# Substitutions in a minibinder against the orange carotenoid protein

A helical phenylalanine, with a tryptophan in a nearby loop, marked the binding site on the target, the orange carotenoid protein of cyanobacteria. Nothing was measured experimentally: all structures and binding effects were computed predictions.

Target sequence: MNAISQLENSVLSATQLFKSLSVDDQLALLWYVYTEMGRSITPAAPGAARMQFAEGVLNQIKQMSHSQQLEVMRDLAGKRNTPISRSYGIWSINTKLAFWFELSELMVQGFVAPMPPNYQPSRDVVQVLESIKELDFGQQITVLRNSVANMGVDPFTE

Starting binder sequence: PSLEDKFINKMILFQYYVERDIPLSGEQYKKFLEIFEAFAKENPDDEMVKFYLKELKKYYAKYQ

The two are predicted to dock like this:
């Protein structure tokens, strides 16, 4: 097995571990990745001109109560078929990743609640976070892209 | 389907076209416009439909 294949296996492994997490653990992991690593990672997605729809959804979320914000995030990660999930589902992967980074910035600013009030992370969240930390920057972005790509509902393929 | 359901479905289809740089034909534009305007007329204070009407017109004009 060459070094490229081992690096690809590490990315695949971290992605599969993420996808095995519960919905709330996935949301927590995205938040922890942002707070521990993502503030130095610019959410510069190719085709940034496509952000107008993601920004529209972010603005809607800002106007919601914290419990409604949490339900939207759970709908996305849990693939519940809502209008927001269907919009997200047809976005490019870069737009999806940029959406989560911008949502995390809103959490830092206090406009969005980052986690359920009584959330306690599972041990698996720590394991996945540590697995992602061991990857280089490009691999970390690839894991994050793969992890958020399947969220929401694409009404044209699902 | 209700007018609201028609709007939501068309709004998502419109986003699909924009995300993939698919130009709208004049006939497709008229179909989107018809539903968006009908929903806006019945919901004059709805900021979402106002946003999508603006985006629809802007996107169509881009390819004229």
């Amino acid at each position: 097995m060459n070094a490229i294949s081992q690096l690809e296996n590490s990315v695949l492994s971290a992605t599969q571990l993420f996808k095995s997490l519960s919905v709330d653990d996935q949301l927590a992991l995205l938040w922890y990745v942002y707070t521990e690593m993502g503030r130095s990672i610019t959410p510069a997605a190719p085709g940034a001109a496509r952000m107008q729809f993601a920004e529209g959804v972010l603005n809607q979320i800002k106007q919601m109560s914290h419990s409604q914000q949490l339900e939207v995030m759970r709908d996305l990660a849990g693939k519940r078929n809502t209008p927001i999930s269907r919009s997200y589902g047809i976005w490019s992967i870069n737009t999806k990743l940029a959406f989560w980074f911008e949502l995390s910035e809103l959490m830092v600013q206090g406009f969005v609640a980052p986690m359920p009030p009584n959330y306690q992370p599972s041990r698996d969240v720590v394991q996945v976070l540590e697995s992602i930390k061991e990857l280089d920057f490009g691999q970390q972005i690839t894991v994050l892209r793969n992890s958020v790509a399947n969220m929401g509902v694409d009404p044209f393929t699902e | 389907p209700s007018l609201e359901d028609k709007f939501i479905n068309k709004m998502i289809l419109f986003q699909y076209y924009v995300e993939r740089d698919i130009p709208l034909s004049g006939e497709q534009y008229k179909k989107f416009l018809e539903i968006f305007e009908a929903f806006a007329k019945e919901n004059p204070d709805d900021e979402m439909v106002k946003f999508y009407l603006k985006e629809l017109k802007k996107y169509y004009a881009k390819y004229q």

The 64-residue binder initially met the target's Phe53 with Phe14, Gln15 and Val18 from helix 1, and Phe51 and Tyr52 from helix 3. Each design was compared with its parent, the best design up to that point. All substitutions were in the binder.

## 1. I8D

Ile8, in helix 1, packed against the target's Pro83. With I8D, binding was expected to decrease relative to the parent, which was kept. The complex could not be modelled reliably. A charged carboxylate was probably a poor partner for the nonpolar proline ring.

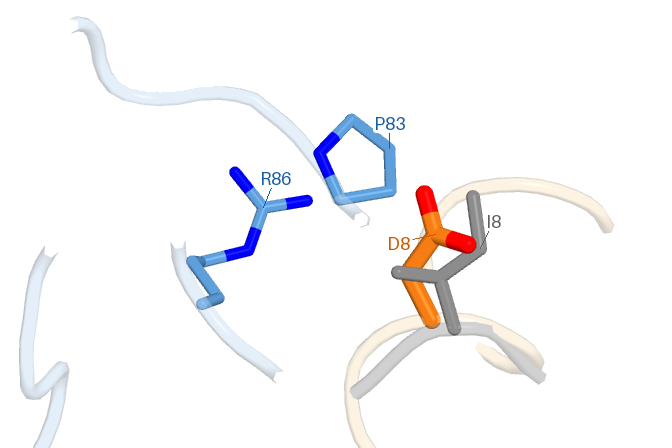
I8D near the target's Pro83 and Arg86, with the old side chain gray, the new one orange and target residues blue. These views use one predicted model apiece and draw its polar contacts as dashes; only those that persist from model to model count as bonds in the text.

## 2. E19M and E55D

Glu19, in helix 1, lay against the target's Arg50 and Trp91 and hydrogen-bonded to its Ser92 backbone. Glu55, in helix 3, only grazed the target's Gln52 and Phe53. Together, E19M and E55D were predicted to disfavor binding and were dropped. No dependable pose emerged. Methionine cannot replace a carboxylate's hydrogen bonding, although the shorter Asp55 may also have contributed.

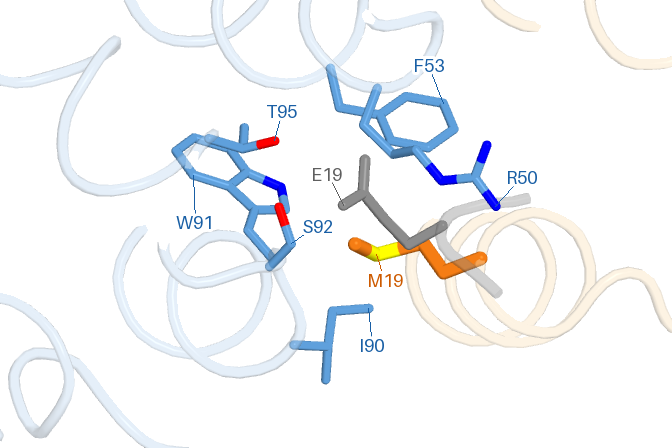
E19M among the target's Arg50, Trp91 and Ser92.

## 3. Q15L and E19D

Gln15 packed against the target's Phe53 and hydrogen-bonded to its Ser87 and Trp91, while Glu19 reached its Ser92 backbone. For the binder carrying Q15L and E19D, predicted association was strongly disfavored, and the parent stayed. Placement on the target was uncertain. Leucine lacks glutamine's amide and aspartate is a carbon shorter than glutamate, so either could have disrupted the hydrogen bonding.

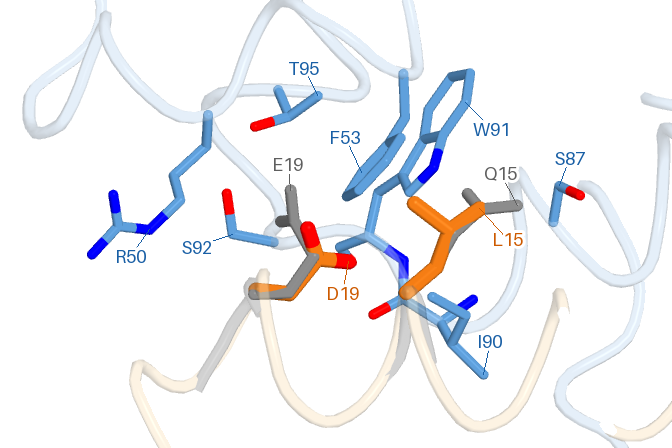
Q15L and E19D laid onto the parent's pose, near the target's Phe53, Ser87, Trp91 and Ser92.

## 4. M11E and L13Y

In helix 1, Met11 brushed the target's Ser87, and Leu13 rested on its Phe156. With M11E and L13Y, binding was expected to fall sharply, so neither was kept. The model gave no trustworthy arrangement. A new charge at the interface edge or a bulkier ring against Phe156 could have been responsible.

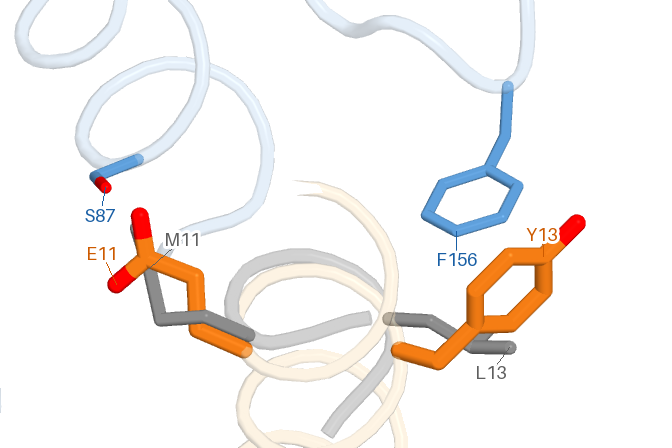
M11E and L13Y with the target's Ser87 and Phe156.

## 5. I12L and E19A

Ile12 packed along the target's Arg86, and Glu19 contacted its Arg50, Trp91 and Ser92. I12L with E19A was predicted to disfavor binding strongly, and the pair was discarded. The binding mode was unresolved. Alanine removed most of the glutamate side chain, chemically the larger change, but leucine's different branching could also have mattered.

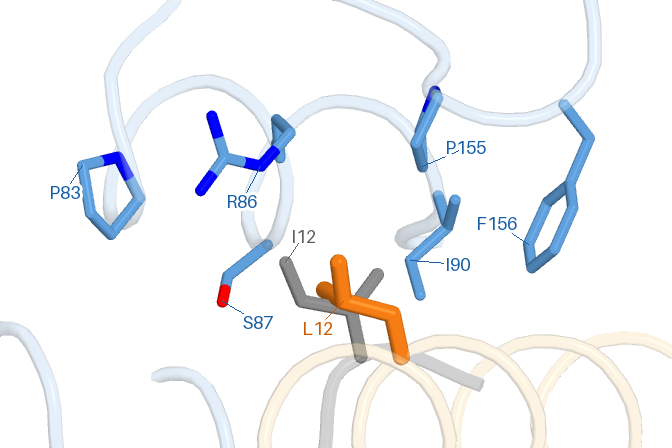
I12L near the target's Pro83, Arg86 and Ile90.

## 6. M48Y and Y52H

In helix 3, Met48 made marginal contact with the target's Gln60, and Tyr52 packed against its Phe53. For the binder carrying M48Y and Y52H, predicted association was strongly favored, and this design became the parent. Tyr48 lay against the target's Gly56 and Gln60, while His52 preserved the Phe53 contact. Glycine leaves room on a helix surface for a flat ring, which may explain the gain, but the two substitutions were not separated.

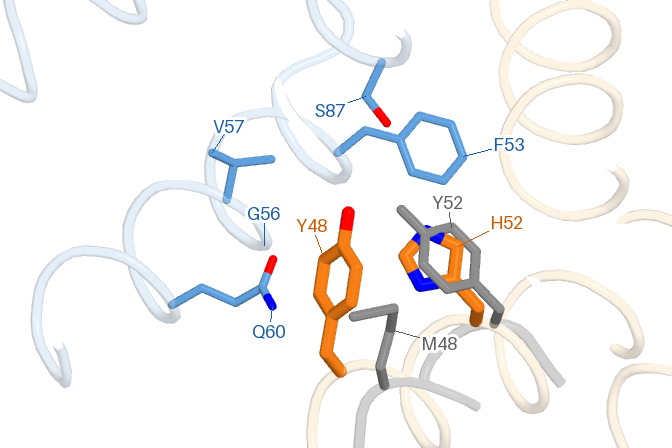
M48Y and Y52H facing the target's Phe53, Gly56 and Gln60.

## 7. Q15I

Gln15 linked the target's Ser87 and Trp91 through hydrogen bonds while touching its Phe53. With Q15I alone, binding was expected to decrease greatly, and the parent was retained. No reliable complex was obtained. Isoleucine offers nonpolar surface but no side-chain hydrogen bonds, suggesting that packing alone was insufficient here.

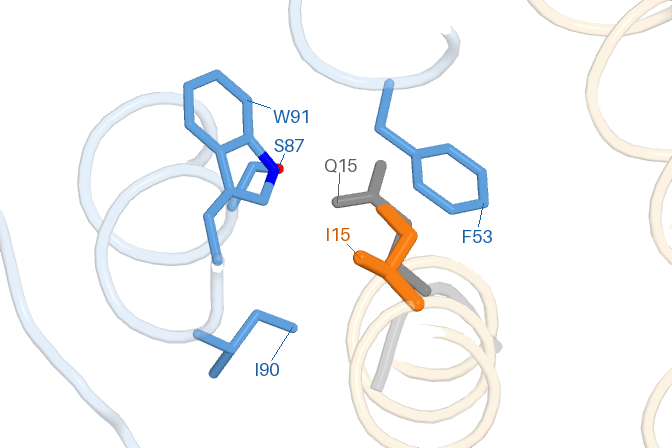
Q15I among the target's Phe53, Ser87 and Trp91.

## 8. Y48F

Tyr48 covered the target's Gly56 and Gln60. Y48F, which removed only the hydroxyl, was predicted to disfavor binding strongly and was not adopted. Phe48 still met Gln60 but no longer Gly56, and the binder's Gln15 lost its hydrogen bond to the target's Ser87. The hydroxyl may have helped seat the ring, although no hydrogen bond from it was evident.

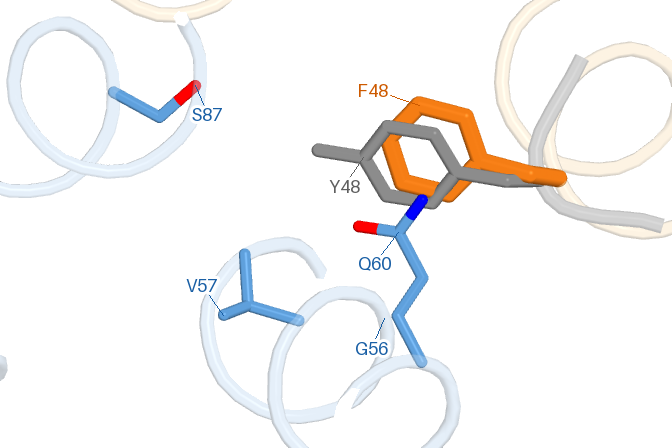
Y48F near the target's Gly56, Val57, Gln60 and Ser87.

## 9. I8W and Q15I

Ile8 touched the target's Pro83, and Gln15 its Phe53, Ser87 and Trp91. For the binder carrying I8W and Q15I, predicted association was much weaker than for the parent, which remained. The pose was indeterminate. Q15I had produced a large loss alone, so little could be inferred about tryptophan at position 8.

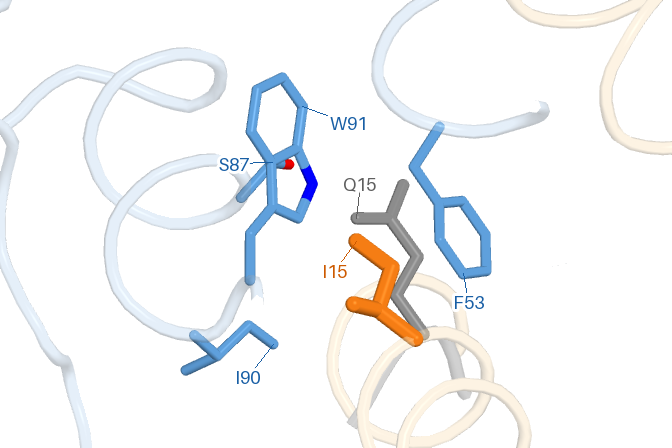
Q15I with the target's Phe53, Ser87, Ile90 and Trp91.

## 10. Y16K

Tyr16, in helix 1, packed against the target's Ile90 and Phe156. With Y16K, binding was expected to decrease, and tyrosine was kept. Lys16 held the Phe156 contact but lost Ile90. Its slender chain apparently replaced only part of the surface that a ring presented to these hydrophobic residues.

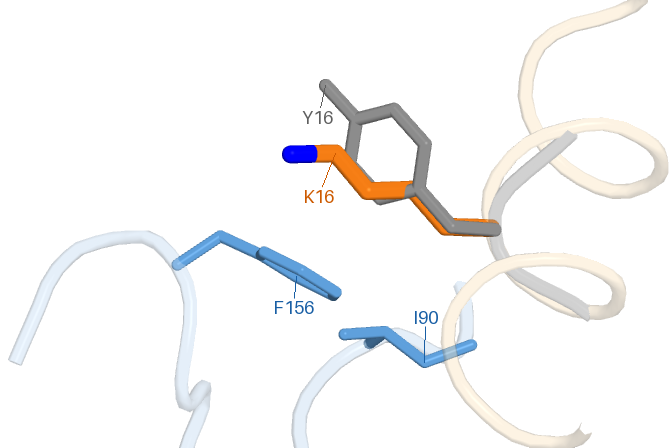
Y16K beside the target's Ile90 and Phe156.

## 11. Q15R and Y16Q

Gln15 hydrogen-bonded to the target's Ser87 and Trp91, and Tyr16 spanned its Ile90 and Phe156. Q15R with Y16Q was predicted to disfavor binding strongly, and both were dropped. The binder could not be placed with confidence. Arginine is longer than glutamine and cannot accept hydrogen bonds through its side chain, while Gln16 offered less hydrophobic surface. Either could account for the loss.

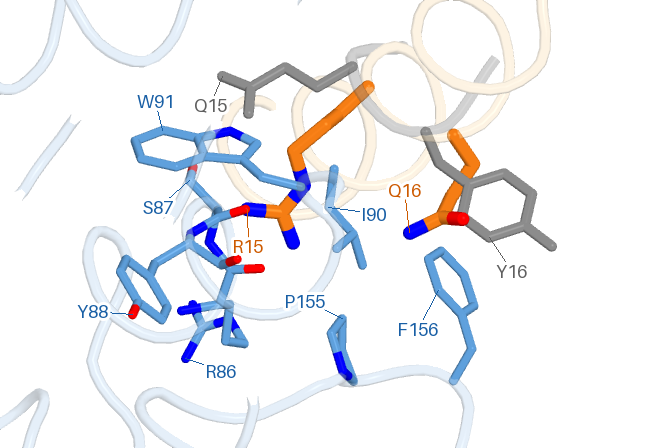
Q15R and Y16Q laid onto the parent's pose, near the target's Ser87, Ile90, Trp91 and Phe156.

## 12. I8D

Ile8 still rested on the target's Pro83 in the parent containing Tyr48 and His52. For this binder carrying I8D, predicted association was strongly disfavored, and the parent stood. Again the complex was poorly defined. The improved helix 3 apparently could not offset a charge at this nonpolar contact.

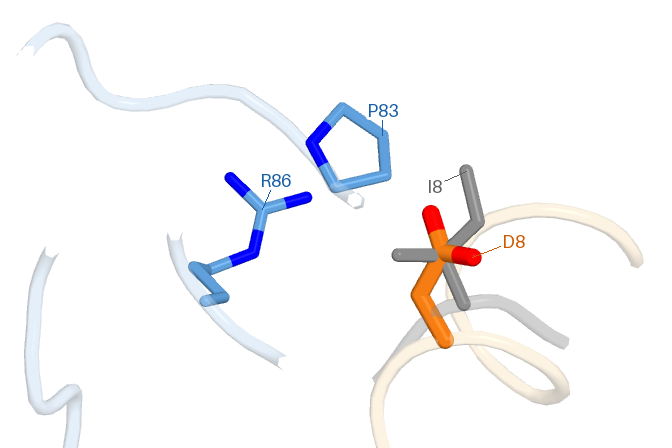
I8D near the target's Pro83 and Arg86.

## 13. I12D

Ile12 lay along the target's Arg86. With I12D, binding was expected to drop steeply, so isoleucine stayed. No credible pose was found. Although aspartate can pair with arginine, this position probably depended on nonpolar packing, plausibly against the arginine's aliphatic stem. Aspartate also tends to destabilize helices.

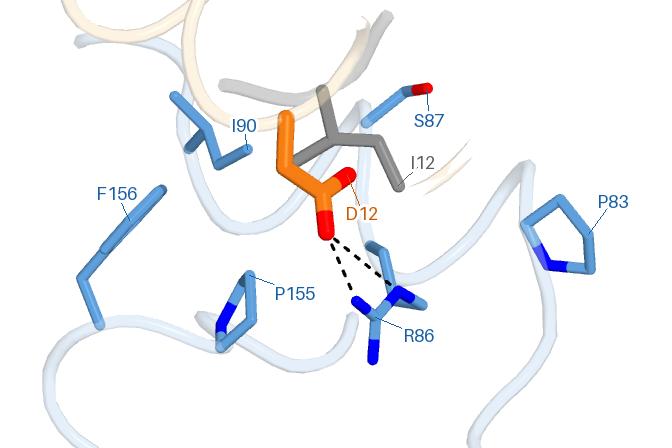
I12D near the target's Arg86, Ser87 and Ile90.

## 14. Y48H

Tyr48 sat against the target's Gly56 and Gln60. Y48H was predicted to disfavor binding strongly and was set aside. His48 made only a glancing contact with Gln60. Taken with Y48F, this suggested that neither an aromatic ring nor polarity was enough without tyrosine's full reach.

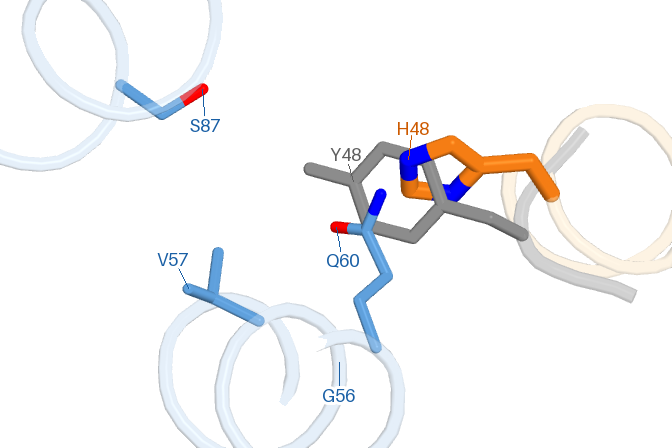
Y48H facing the target's Gly56, Val57 and Gln60.

## 15. F51L

Phe51, in helix 3, packed against the target's Gln52 and Phe53. For the binder carrying F51L, predicted association was favored, and it became the parent. Leu51 only skimmed the target's Gln52 and Gly56. However, the binder's Tyr48 now also reached the target's Val57, and its Glu55 packed against Gln52 and Phe53. The smaller side chain may have let helix 3 settle closer.

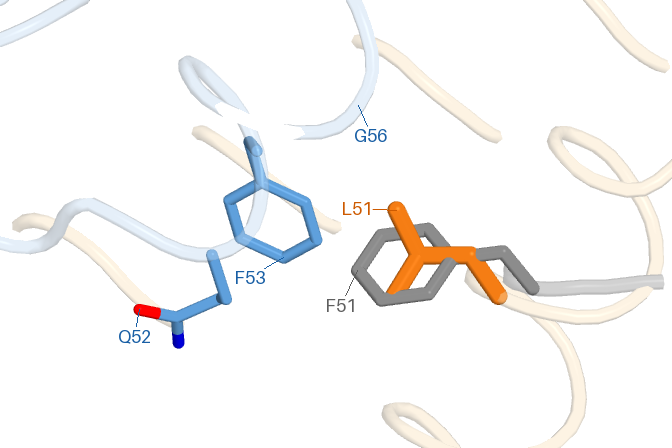
F51L near the target's Gln52, Phe53 and Gly56.

## 16. Y16P and E55D

Tyr16 contacted the target's Ile90 and Phe156, and Glu55 its Gln52 and Phe53. With Y16P and E55D, binding was expected to decrease greatly, and neither was carried forward. The modelled placement was unreliable. Proline removed the aromatic ring and probably distorted helix 1, while aspartate shortened the reach of position 55. Their effects could not be distinguished.

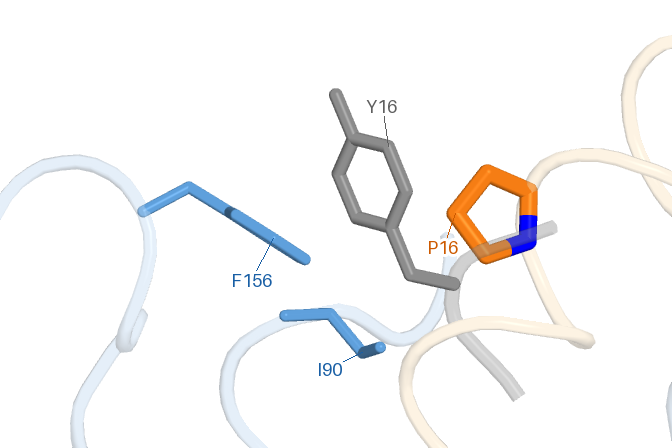
Y16P beside the target's Ile90 and Phe156.

## 17. Q15R and Y16I

Gln15 engaged the target's Phe53, Ser87 and Trp91, next to Tyr16 on its Ile90 and Phe156. Q15R with Y16I was predicted to disfavor binding strongly, leaving the parent unchanged. No well-defined complex resulted. Keeping position 16 hydrophobic did not rescue the Arg15 design, consistent with a poor arginine fit, though loss of the ring remained another explanation.

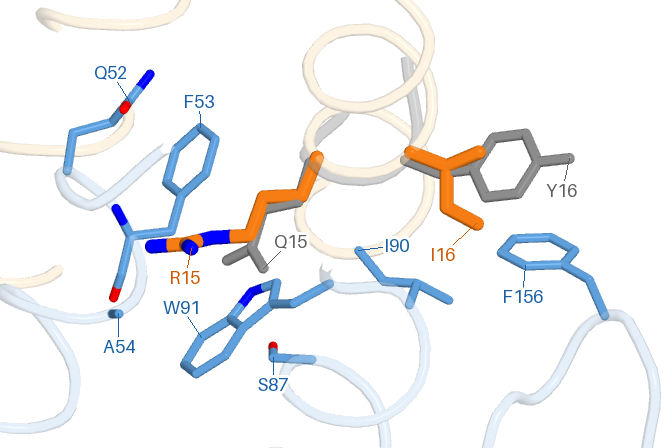
Q15R and Y16I laid onto the parent's pose, near the target's Phe53, Ser87, Trp91 and Phe156.

## 18. F14L

Phe14, in helix 1, packed against the target's Phe53. For the binder carrying F14L, predicted association was favored, and it replaced the parent. Leu14 maintained that contact, and the binder's Glu55 gained a hydrogen bond to the target's Gln52. As at position 51, less bulk near Phe53 may have allowed a better fit for helix 3.

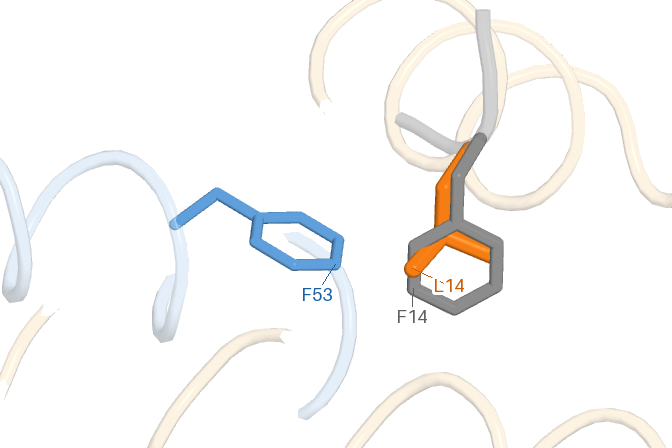
F14L against the target's Phe53.

## 19. K10A

Lys10, in helix 1, had no persistent contact with the target. With K10A, binding was expected to decrease greatly, and lysine was retained. Ala10 likewise made no lasting contact, but packing shifted elsewhere. The binder's Met11 gained the target's Phe53, and its Ile12 gained Ile90 and Phe156. Meanwhile, the binder's Ile8, Tyr16 and Tyr48 lost the target's Pro83, Ile90 and Val57, respectively. The contacts did not reveal why this substitution caused the shift.

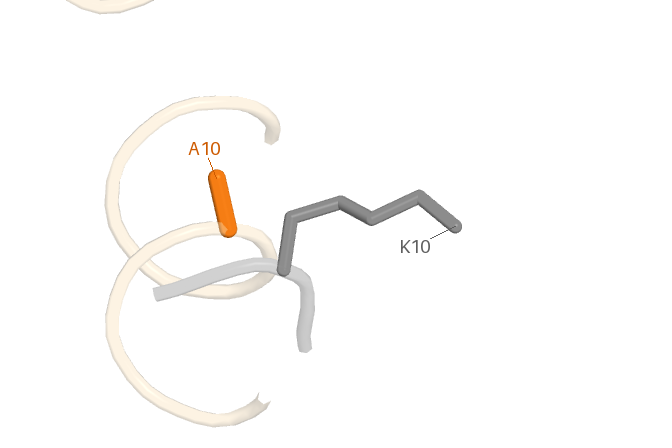
K10A, with no target residue close enough to be drawn.

## What the target favored

The best design overall was design 18, combining F14L, M48Y, F51L and Y52H. Its interface was modelled with confidence, and its predicted binding was far better than that of the starting binder.

Final binder sequence: PSLEDKFINKMILLQYYVERDIPLSGEQYKKFLEIFEAFAKENPDDEYVKLHLKELKKYYAKYQ

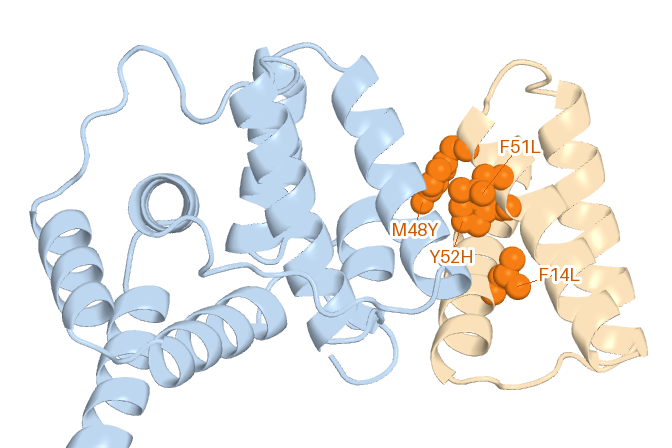
The final complex, with the target pale blue, the binder pale orange and side chains that differ from the start as orange spheres.

On helix 1, the predictions favored glutamine at position 15 for hydrogen bonding to the target's Ser87 and Trp91. They favored isoleucine over aspartate at positions 8 and 12, against the target's Pro83 and Arg86, and tyrosine at 16 across its Ile90 and Phe156. Glutamate at 19, reaching the target's Ser92, also appeared preferable, although it was only changed alongside other residues. The binder's Arg20 hydrogen-bonded to the target's Ile90 backbone and its Asp21 formed a salt bridge with Arg50, but neither was varied.

Around the target's Phe53, the predictions favored leucine over phenylalanine at binder positions 14 and 51, with Val18, His52 and Glu55 completing the packing. Tyrosine was preferred at 48, over the target's Gly56, Val57 and Gln60. They argued against isoleucine at 15, lysine at 16, phenylalanine or histidine at 48, and replacing Lys10 with alanine, even though that residue made no steady contact with the target.